The surface this nanobody covers on its target, the bacterial UPF0235 protein GH141_03730, is mostly β strand, with some helix and loop residues joining in.

Target sequence: MRLIQVRVVTRASRRRVEELGRDCFKVRVHSAPERGLANAEVKELLARYFGIPRSSVSLIKGERSRNKAFALDIPQDSRKITAHKKED

Starting design: EVQLVESGGGLVQPGGSLRLSCTTSTSTLRFALMGWYRQAPGKQRELVASITEGGDTNYADSMKGRFTISRDNARNTVFLEMNNLTTEDTAVYYCNALEYYGGGEGKDYWGQGTQVTVSS

Structure prediction before any mutation:
């Protein structure tokens, strides 16, 4: 598992995943702060950013917080996966 | 020392069903995420299903609708109910548990695996 910290910004005009540091991300979503909606949208964006299935992204802490922890099921030694270099 | 023990594997005909169990040596409430992975010969280990402490489930697309993960914290056990099995489901199935310490820190625990063989 790869563990990441995510700061969520809700009601954003543009959706975006921005790497702030190693395993630290800022994720902007359209959803209102209603946690079920924002959490689902964040999961979708992270899956796309890392190039992994949605099922490989799990919210493990911070369901009710803007500061969340996610577990990612990705290969540890993948020469083709550069999380911050994925297409815009 | 955390131990995960899988059971319920075996030989089954195509279209058959199996129920896998993973029993932990400690409380399952300790783990933020538990799941099932499988590895077929010559292939990489892949996620089958996972379940959070809060009961939220994830399934790989190819397993959705056929497999069900569940968690019985009173028995320190996670289950995988597998239905409508095909030969493509033949693999060693592994239980996994993630302990999360906070601050991006955690540890994975793995069982020894249980063989599932689907053959006519």
């Amino acid at each position: 598992m790869r563990l990441i910290q995510v700061r969520v910004v809700t009601r954003a005009s543009r959706r975006r995943v921005e790497e702030l540091g190693r395993d630290c991300f800022k994720v902007r979503v359209h959803s209102a702060p209603e946690r079920g909606l924002a959490n689902a949208e964040v999961k979708e964006l992270l899956a796309r950013y890392f190039g992994i299935p949605r099922s490989s992204v799990s919210l493990i802490k911070g369901e009710r917080s803007r500061n969340k922890a996610f577990a990612l099921d990705i290969p540890q030694d993948s020469r083709k996966i550069t999380a911050h270099k994925k297409e815009d | 020392e955390v131990q995960l023990v899988e059971s319920g594997g075996g030989l089954v005909q195509p279209g058959g069903s199996l129920r896998l169990s993973c029993t932990t040596s400690t409380s399952t409430l300790r783990f933020a995420l538990m799941g099932w992975y499988r590895q077929a010969p010559g292939k990489q280990r892949e996620l089958v299903a996972s379940i959070t402490e809060g009961g939220d489930t994830n399934y790989a697309d190819s397993m959705k609708g056929r497999f069900t993960i569940s968690r019985d914290n009173a028995r320190n056990t996670v289950f995988l109910e597998m239905n409508n099995l095909t030969t493509e489901d033949t693999a060693v199935y592994y239980c996994n548990a993630l302990e999360y310490y906070g601050g991006g820190e955690g540890k994975d625990y793995w069982g020894q695996g249980t063989q599932v063989t689907v053959s006519s």

On the target, strand residues Leu3, Ile60 and Ala69 offer nonpolar surface, while their strand neighbors Gln5, Ser58 and Lys61 bring polar or charged groups. Met1 adds a nonpolar side chain from a loop, and helix residues Lys43 and Ser55 add polar character. Acidic Asp23, Glu63 and Asp73 sit in loops. In the starting design, the binder's Tyr100, in CDR3, has the most contacts: it packs against Leu3, Ile60, Lys61 and Ala69 and hydrogen-bonds to Gln5. Binder residues are numbered straight along the chain, not by an antibody scheme. Structures and outcomes alike are computed by structure prediction, and no experiment has confirmed them.

The first mutation is Leu33→Thr, in the binder's CDR1. Leu33 packs against the target's Ser58. The thing to know about Leu33→Thr is that it is predicted to weaken the interaction with the target severely, so the starting design remains the best design so far. The model gives no dependable placement for Thr33, and its contacts cannot be read. A likely reason for the loss is that threonine is smaller and more polar than leucine.

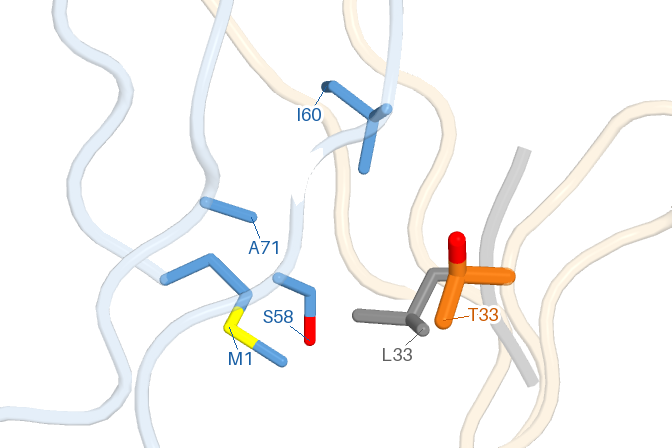
Close-up of Leu33→Thr laid onto the earlier design's pose, with the old side chain gray, the new one orange and the target's Met1, Ser58, Ile60 and Ala71 blue. Here and below, any dashes link polar atoms that lie close in one sampled model; only those that persist from model to model count as bonds in the text.

The next design combines Asn58→Ser in CDR2 with Leu98→Ile in CDR3. Asn58 hydrogen-bonds to the target's Lys43 and Ser58 and packs against Ser55, while Leu98 packs against Met1. Within the binder, the Asn58→Ser/Leu98→Ile change decreases its predicted affinity for the target, and neither mutation is kept. The modelled pose is too uncertain to show new contacts. Serine's shorter side chain may replace asparagine's poorly, but the pair cannot show which mutation does the harm.

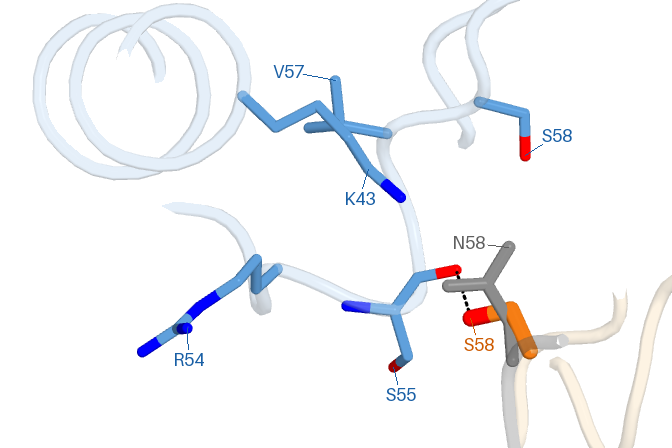
Close-up of Asn58→Ser, with the target's Lys43, Arg54, Ser55, Val57 and Ser58.

Three CDR3 mutations come together next: Tyr100→Glu, Glu105→Asp and Asp108→Asn. Tyr100 has the broad set of contacts described above, Glu105 only grazes the target's Leu3, and Asp108 packs against Met1 and hydrogen-bonds to its backbone. For binding to the target, Tyr100→Glu/Glu105→Asp/Asp108→Asn is predicted to be very harmful, and the best design so far is unchanged. No reliable pose shows what the new residues do. Placing a charged glutamate where an aromatic ring met nonpolar residues probably contributes, though the three effects are not separated.

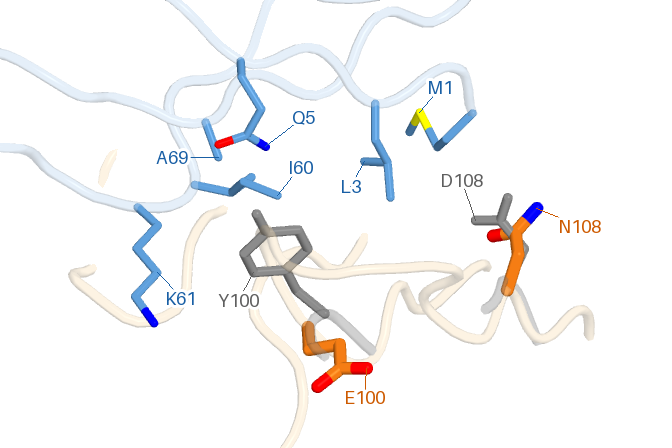
Close-up of Tyr100→Glu and Asp108→Asn laid onto the earlier design's pose, with the target's Met1, Leu3, Gln5, Ile60, Lys61 and Ala69.

Gly104→Ser is a single mutation in CDR3. Gly104 makes only slight contact with the target's Leu3 and Gln5. In the Gly104→Ser variant, recognition of the target is predicted to be improved over the best design so far, and Ser104 is carried forward. The new side chain hydrogen-bonds to the backbone of Leu3 and packs against that residue. Glycine has no side chain to offer, so these added contacts plausibly account for the gain.

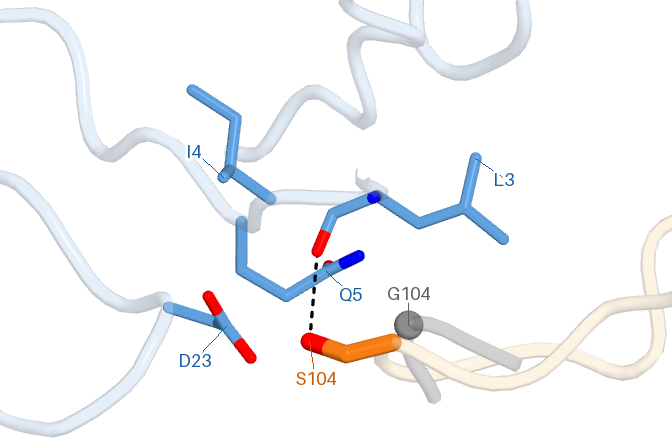
Close-up of Gly104→Ser, with the target's Leu3, Ile4, Gln5 and Asp23.

With Ser104 in place, the next design carries Glu105→Ser alone. Glu105 still makes only a glancing contact with the target's Leu3. The thing to know about Glu105→Ser is that it is predicted to weaken the interaction with the target severely, so Glu105 stays. The variant has no trustworthy pose, and the old residue's slight contact does not explain so large a loss. The mutation does remove a negative charge, which may matter in a way the contacts do not show.

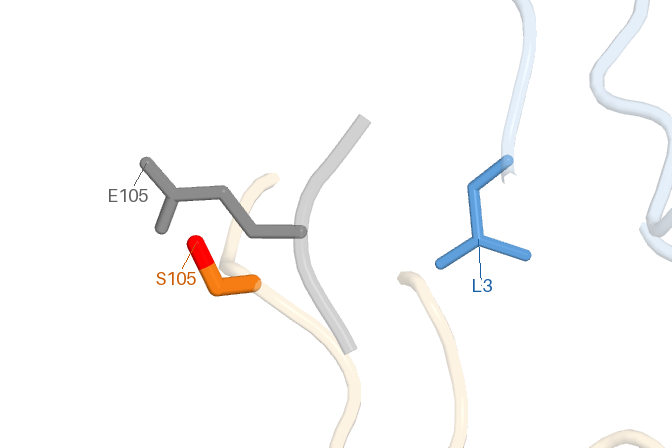
Close-up of Glu105→Ser laid onto the earlier design's pose, with the target's Leu3.

Glu105→Ser now appears with two CDR3 companions, Tyr101→Leu and Lys107→Arg. Neither Tyr101 nor Lys107 has a lasting contact with the target, and Glu105 touches Leu3 only lightly. Within the binder, the Tyr101→Leu/Glu105→Ser/Lys107→Arg change decreases its predicted affinity for the target, and the best design so far keeps all three original residues. The binder settles into a different pose, in which Ser105 brushes Ile60 while Leu101 and Arg107 still lack steady contacts. The loss of Glu105 is a reasonable suspect, given its effect alone, but the shares of the other two remain unknown.

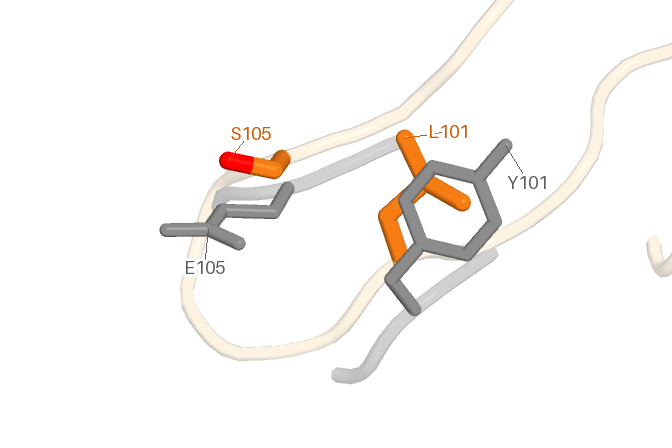
Close-up of Tyr101→Leu and Glu105→Ser, with the old binder laid onto the new pose and no target residue close enough to be drawn.

The following design joins Leu29→Ile in CDR1 with Glu99→Arg and Ser104→Ala in CDR3. Leu29 and Glu99 have no steady contact with the target, whereas Ser104 packs against Leu3 and hydrogen-bonds to its backbone. For binding to the target, Leu29→Ile/Glu99→Arg/Ser104→Ala is predicted to be beneficial, and all three mutations are carried forward. Ala104 gives up the hydrogen bond and packs against the target's Asp23 instead, while Ile29 and Arg99 remain without lasting contacts. These contacts do not explain the gain, which belongs to the set as a whole.

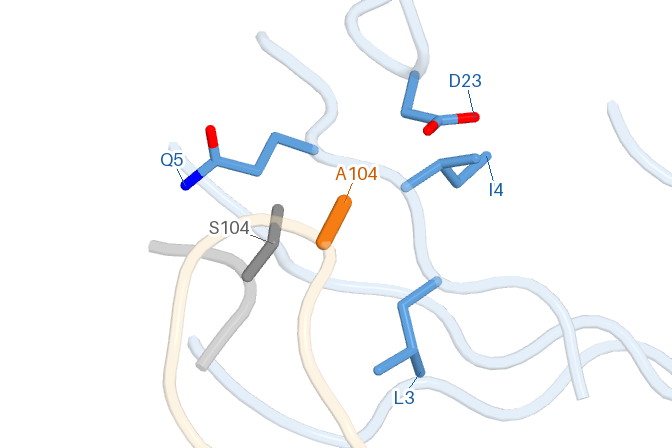
Close-up of Ser104→Ala, with the target's Leu3, Ile4, Gln5 and Asp23.

Ala32→Tyr in CDR1 is next combined with Thr52→Met and Asp56→Thr in CDR2. Ala32 packs against the target's Ile60, Thr52 lightly touches Leu59, and Asp56 lies near Glu63, which has the same negative charge. In the Ala32→Tyr/Thr52→Met/Asp56→Thr variant, recognition of the target is predicted to be far poorer than in the best design so far, which stands unchanged. No clear pose emerges. Tyrosine is much larger than alanine and may not fit against Ile60. Whether removing the like charge at position 56 helps cannot be told from this set.

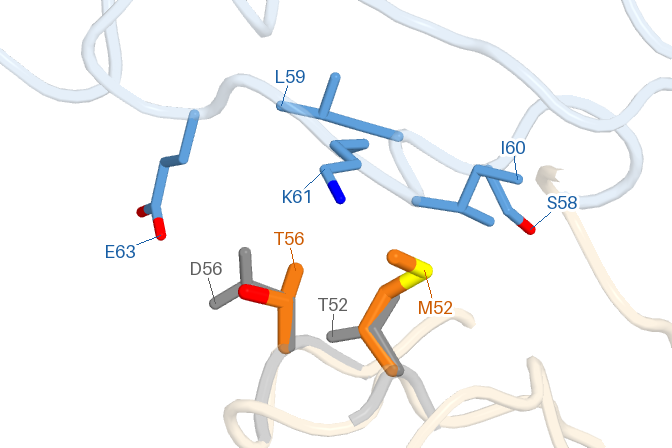
Close-up of Thr52→Met and Asp56→Thr laid onto the earlier design's pose, with the target's Ser58, Leu59, Ile60, Lys61 and Glu63.

Glu105→Ser returns alone, now in a binder that carries Ile29, Arg99 and Ala104. Glu105 again has just a faint contact with the target's Leu3. The thing to know about Glu105→Ser here is that it is predicted to weaken the interaction with the target severely, so the glutamate is retained. The binder adopts a different pose, with Ser105 lightly touching Ile60. As before, lost charge is a possible reason, but the contacts do not establish it.

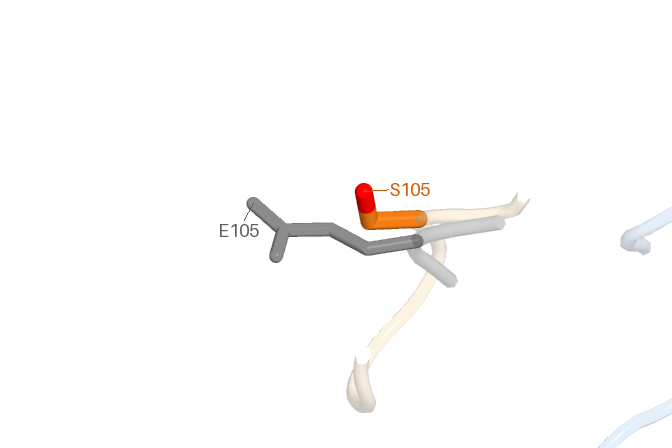
Close-up of Glu105→Ser, with the old binder laid onto the new pose and no target residue close enough to be drawn.

The next set spans all three CDRs: Leu33→Phe, Asn58→Ser and Tyr100→Met. Leu33 packs against the target's Met1 and Ser58. Asn58 hydrogen-bonds to Lys43 and Ser58 and packs against Ser55, and Tyr100 packs against Leu3, Ile60, Lys61 and Ala69. Within the binder, the Leu33→Phe/Asn58→Ser/Tyr100→Met change greatly decreases its predicted affinity for the target, and none of it is kept. The model does not place the new side chains dependably. Methionine is nonpolar but lacks tyrosine's aromatic ring, which may be part of the cost; the mutations are not separated.

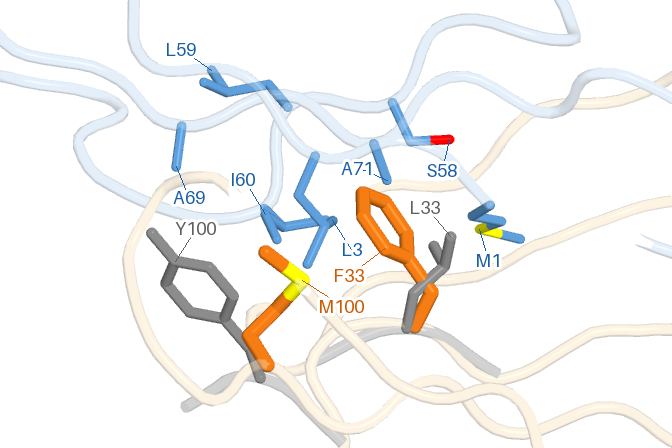
Close-up of Leu33→Phe and Tyr100→Met laid onto the earlier design's pose, with the target's Met1, Leu3, Ser58, Leu59, Ile60, Ala69 and Ala71.

Glu105→Val tests a nonpolar side chain at this CDR3 position. The glutamate it replaces contacts the target's Leu3 only weakly. For binding to the target, Glu105→Val is predicted to be very harmful, and the best design so far keeps Glu105. The pose is too unsure for Val105's contacts to be read. Valine, like serine, lacks glutamate's negative charge, so the same tentative explanation fits both.

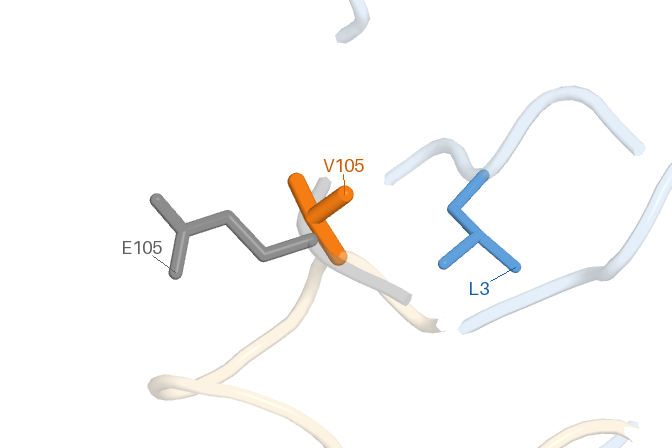
Close-up of Glu105→Val laid onto the earlier design's pose, with the target's Leu3.

Tyr101→Leu and Asp108→Leu form the next pair, both in CDR3. Tyr101 has no lasting contact with the target, and Asp108 hydrogen-bonds to the backbone of Met1. In the Tyr101→Leu/Asp108→Leu variant, recognition of the target is predicted to be far better than in the best design so far, and both leucines are carried forward. Leu108 loses the hydrogen bond but packs against Met1, while Leu101 still has no steady contact. Two nonpolar side chains meeting at Met1 could favor binding, though the pair does not isolate that effect.

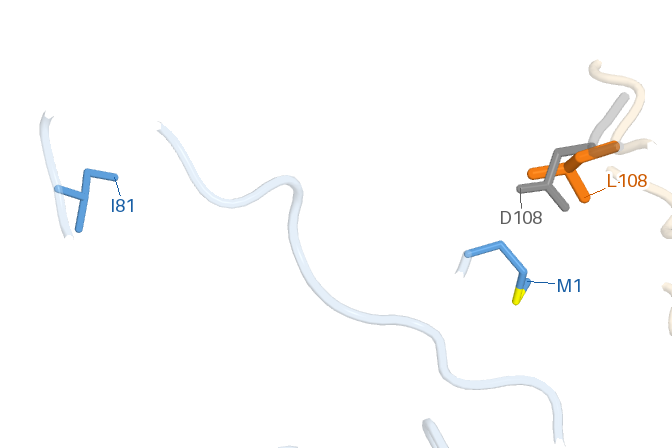
Close-up of Asp108→Leu, with the target's Met1 and Ile81.

Tyr100→Asp and Glu105→Tyr are now made together in CDR3. Tyr100 packs against the target's Leu3, Ile60, Lys61 and Ala69, and Glu105 contacts Leu3 slightly. The thing to know about Tyr100→Asp/Glu105→Tyr is that it is predicted to weaken the interaction with the target severely, so neither is kept. Asp100 packs only against Leu3. Tyr105 gains packing against Met1 and Arg2, Leu98 packs against Met1, and the backbones of Ala104 and the target's Leu3 form a hydrogen bond. Asn58, however, loses its hydrogen bond to the backbone of Val57. Small, charged aspartate is probably a poor stand-in for tyrosine's nonpolar ring, and the new contacts do not make up the difference.

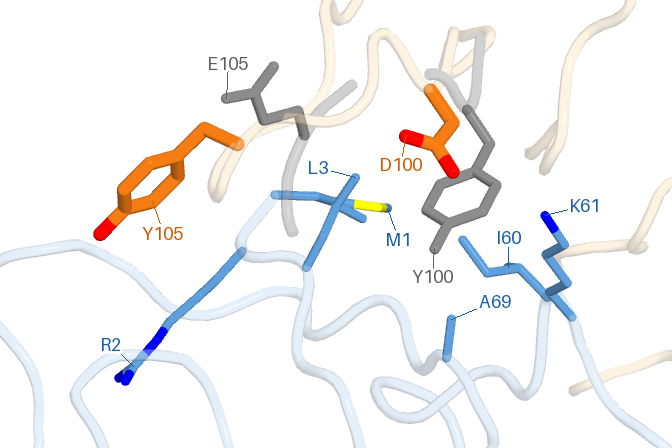
Close-up of Tyr100→Asp and Glu105→Tyr, with the target's Met1, Arg2, Leu3, Ile60, Lys61 and Ala69.

Ala104→Gly restores the starting residue at that position within the improved binder. Ala104 packs against the target's Asp23. Within the binder, the Ala104→Gly change leaves its predicted affinity for the target about the same, and the best design so far retains Ala104. Gly104 has only faint contacts with Leu3 and Gln5. The small packing contact from alanine's methyl group therefore seems to contribute little here.

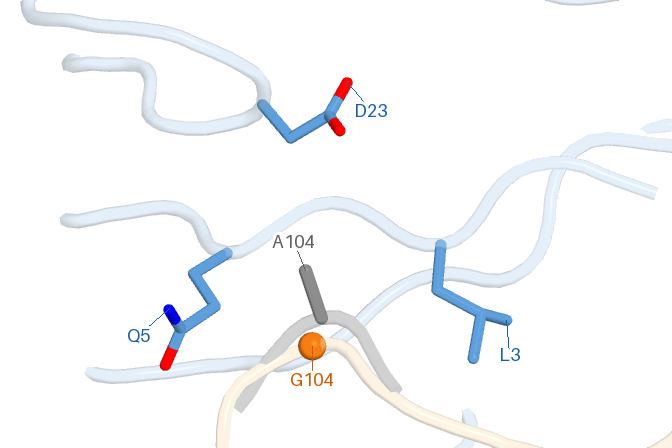
Close-up of Ala104→Gly, with the target's Leu3, Gln5 and Asp23.

The next design carries Leu33→Asp in CDR1 and Asn58→Thr/Tyr59→Trp in CDR2. Leu33 packs against the target's Ser58. Asn58 hydrogen-bonds to Lys43, Ser58 and the backbone of Val57 and packs against Ser55, which Tyr59 touches lightly. For binding to the target, Leu33→Asp/Asn58→Thr/Tyr59→Trp is predicted to be very harmful, and all three original residues stay. No firm pose is available. Exchanging nonpolar leucine for charged aspartate is a likely contributor, but the separate effects are unresolved.

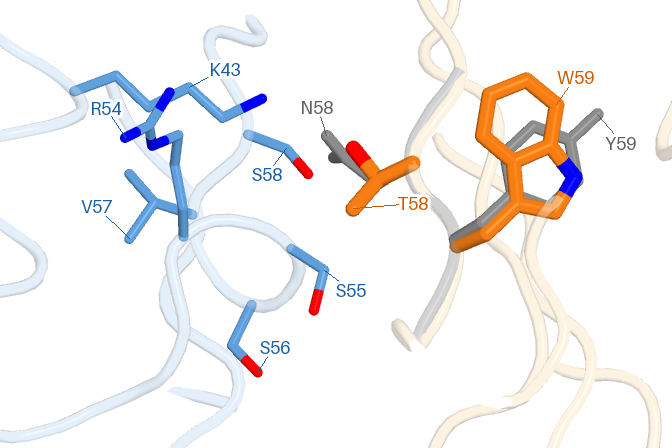
Close-up of Asn58→Thr and Tyr59→Trp laid onto the earlier design's pose, with the target's Lys43, Arg54, Ser55, Ser56, Val57 and Ser58.

Tyr59→Arg in CDR2 is then joined by Gly103→Phe and Leu108→Ser in CDR3. Tyr59 lightly touches the target's Ser55, Gly103 lightly touches Gln5, and Leu108 packs against Met1. In the Tyr59→Arg/Gly103→Phe/Leu108→Ser variant, recognition of the target is predicted to be poorer than in the best design so far, which remains in place. Arg59 and Phe103 keep the same faint contacts, and Ser108 has no steady one. Tyr100 gains a hydrogen bond to Gln5, and Ala104 packs against Ile4. Losing leucine's nonpolar packing against Met1 may outweigh these gains.

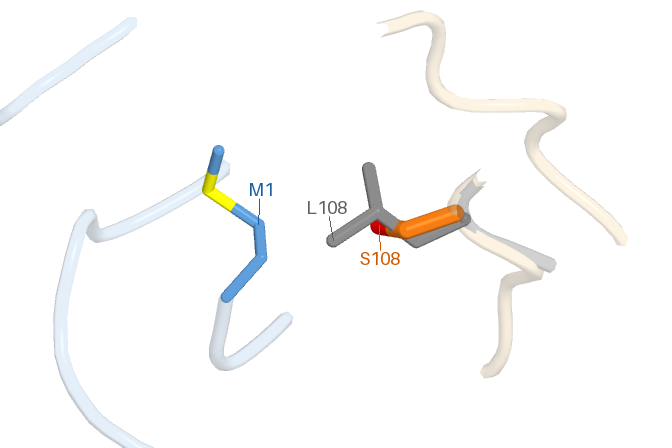
Close-up of Leu108→Ser, with the old binder laid onto the new pose and the target's Met1.

Ala32→Tyr is now made alone in CDR1. Ala32 packs against the target's Ile60. The thing to know about Ala32→Tyr is that it is predicted to weaken the interaction with the target severely, and Ala32 is kept. Tyr32 cannot be placed with confidence. Its much greater size is the simplest likely reason, and the single mutation shows that this change is costly without any partner.

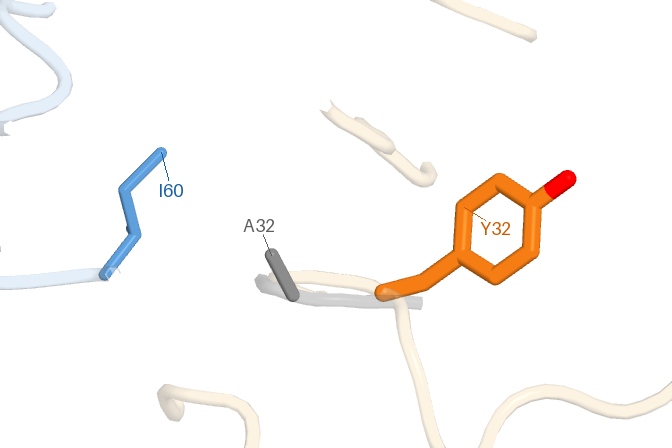
Close-up of Ala32→Tyr laid onto the earlier design's pose, with the target's Ile60.

Another design combines Leu33→Arg in CDR1 with Leu98→Asp and Tyr100→Asn in CDR3. Leu33 packs against the target's Ser58, Leu98 against Leu3, and Tyr100 against Leu3, Ile60, Lys61 and Ala69. Within the binder, the Leu33→Arg/Leu98→Asp/Tyr100→Asn change greatly decreases its predicted affinity for the target, and none of the three is adopted. The new contacts cannot be read from an unsettled pose. All three mutations replace largely nonpolar side chains with polar or charged ones, a likely cause of the loss taken together.

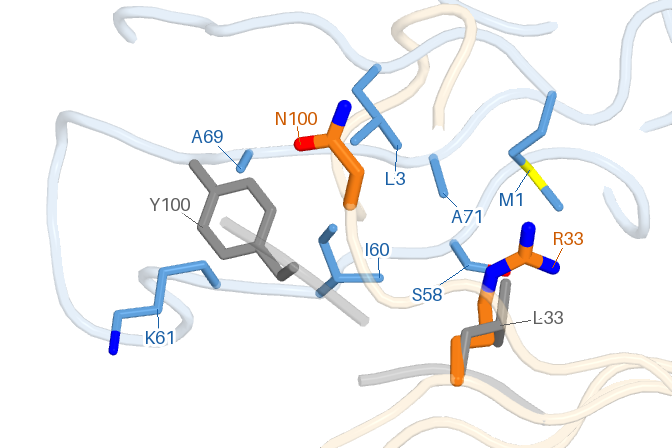
Close-up of Leu33→Arg and Tyr100→Asn laid onto the earlier design's pose, with the target's Met1, Leu3, Ser58, Ile60, Lys61, Ala69 and Ala71.

The overall best is therefore the design with Leu29→Ile, Glu99→Arg, Tyr101→Leu, Gly104→Ala and Asp108→Leu relative to the start, and it is predicted to bind far better than the starting design.

Best design overall: EVQLVESGGGLVQPGGSLRLSCTTSTSTIRFALMGWYRQAPGKQRELVASITEGGDTNYADSMKGRFTISRDNARNTVFLEMNNLTTEDTAVYYCNALRYLGGAEGKLYWGQGTQVTVSS

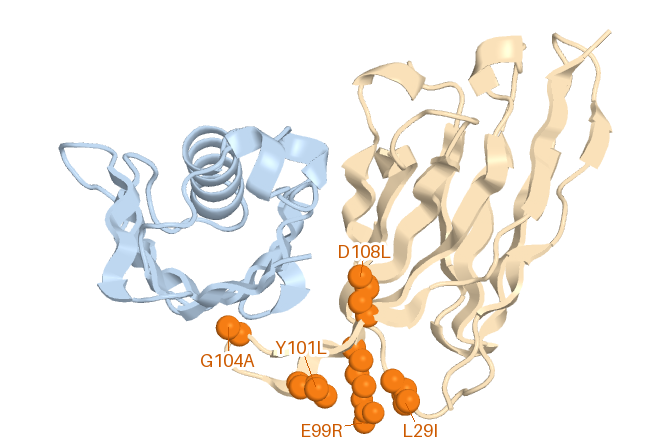
The whole complex, with the target pale blue, the binder pale orange and the side chains that differ from the start shown as orange spheres.

What this target wants from a binder, as far as the predictions favor anything, is a nonpolar core with a few well-placed polar contacts. At position 100 they favor tyrosine, which spans Leu3, Ile60, Lys61 and Ala69; glutamate, methionine, aspartate and asparagine all appear in losing designs, though always with other mutations. Position 33 favors leucine: threonine fails alone, and phenylalanine, aspartate and arginine fail in company. Position 32 needs something small like alanine beside Ile60, and tyrosine should be avoided. Position 58 seems to suit asparagine, with its hydrogen bonds to Lys43 and Ser58, and position 98 seems to suit leucine, but neither has been tested alone. At position 108, leucine against Met1 looks favorable, again only from combined mutations. Glu105 is worth keeping even though its contacts are slight, since serine and valine each fail alone for reasons the contacts leave open. Position 104 is more forgiving: serine improves on glycine in the starting design, yet alanine and glycine are nearly equal later.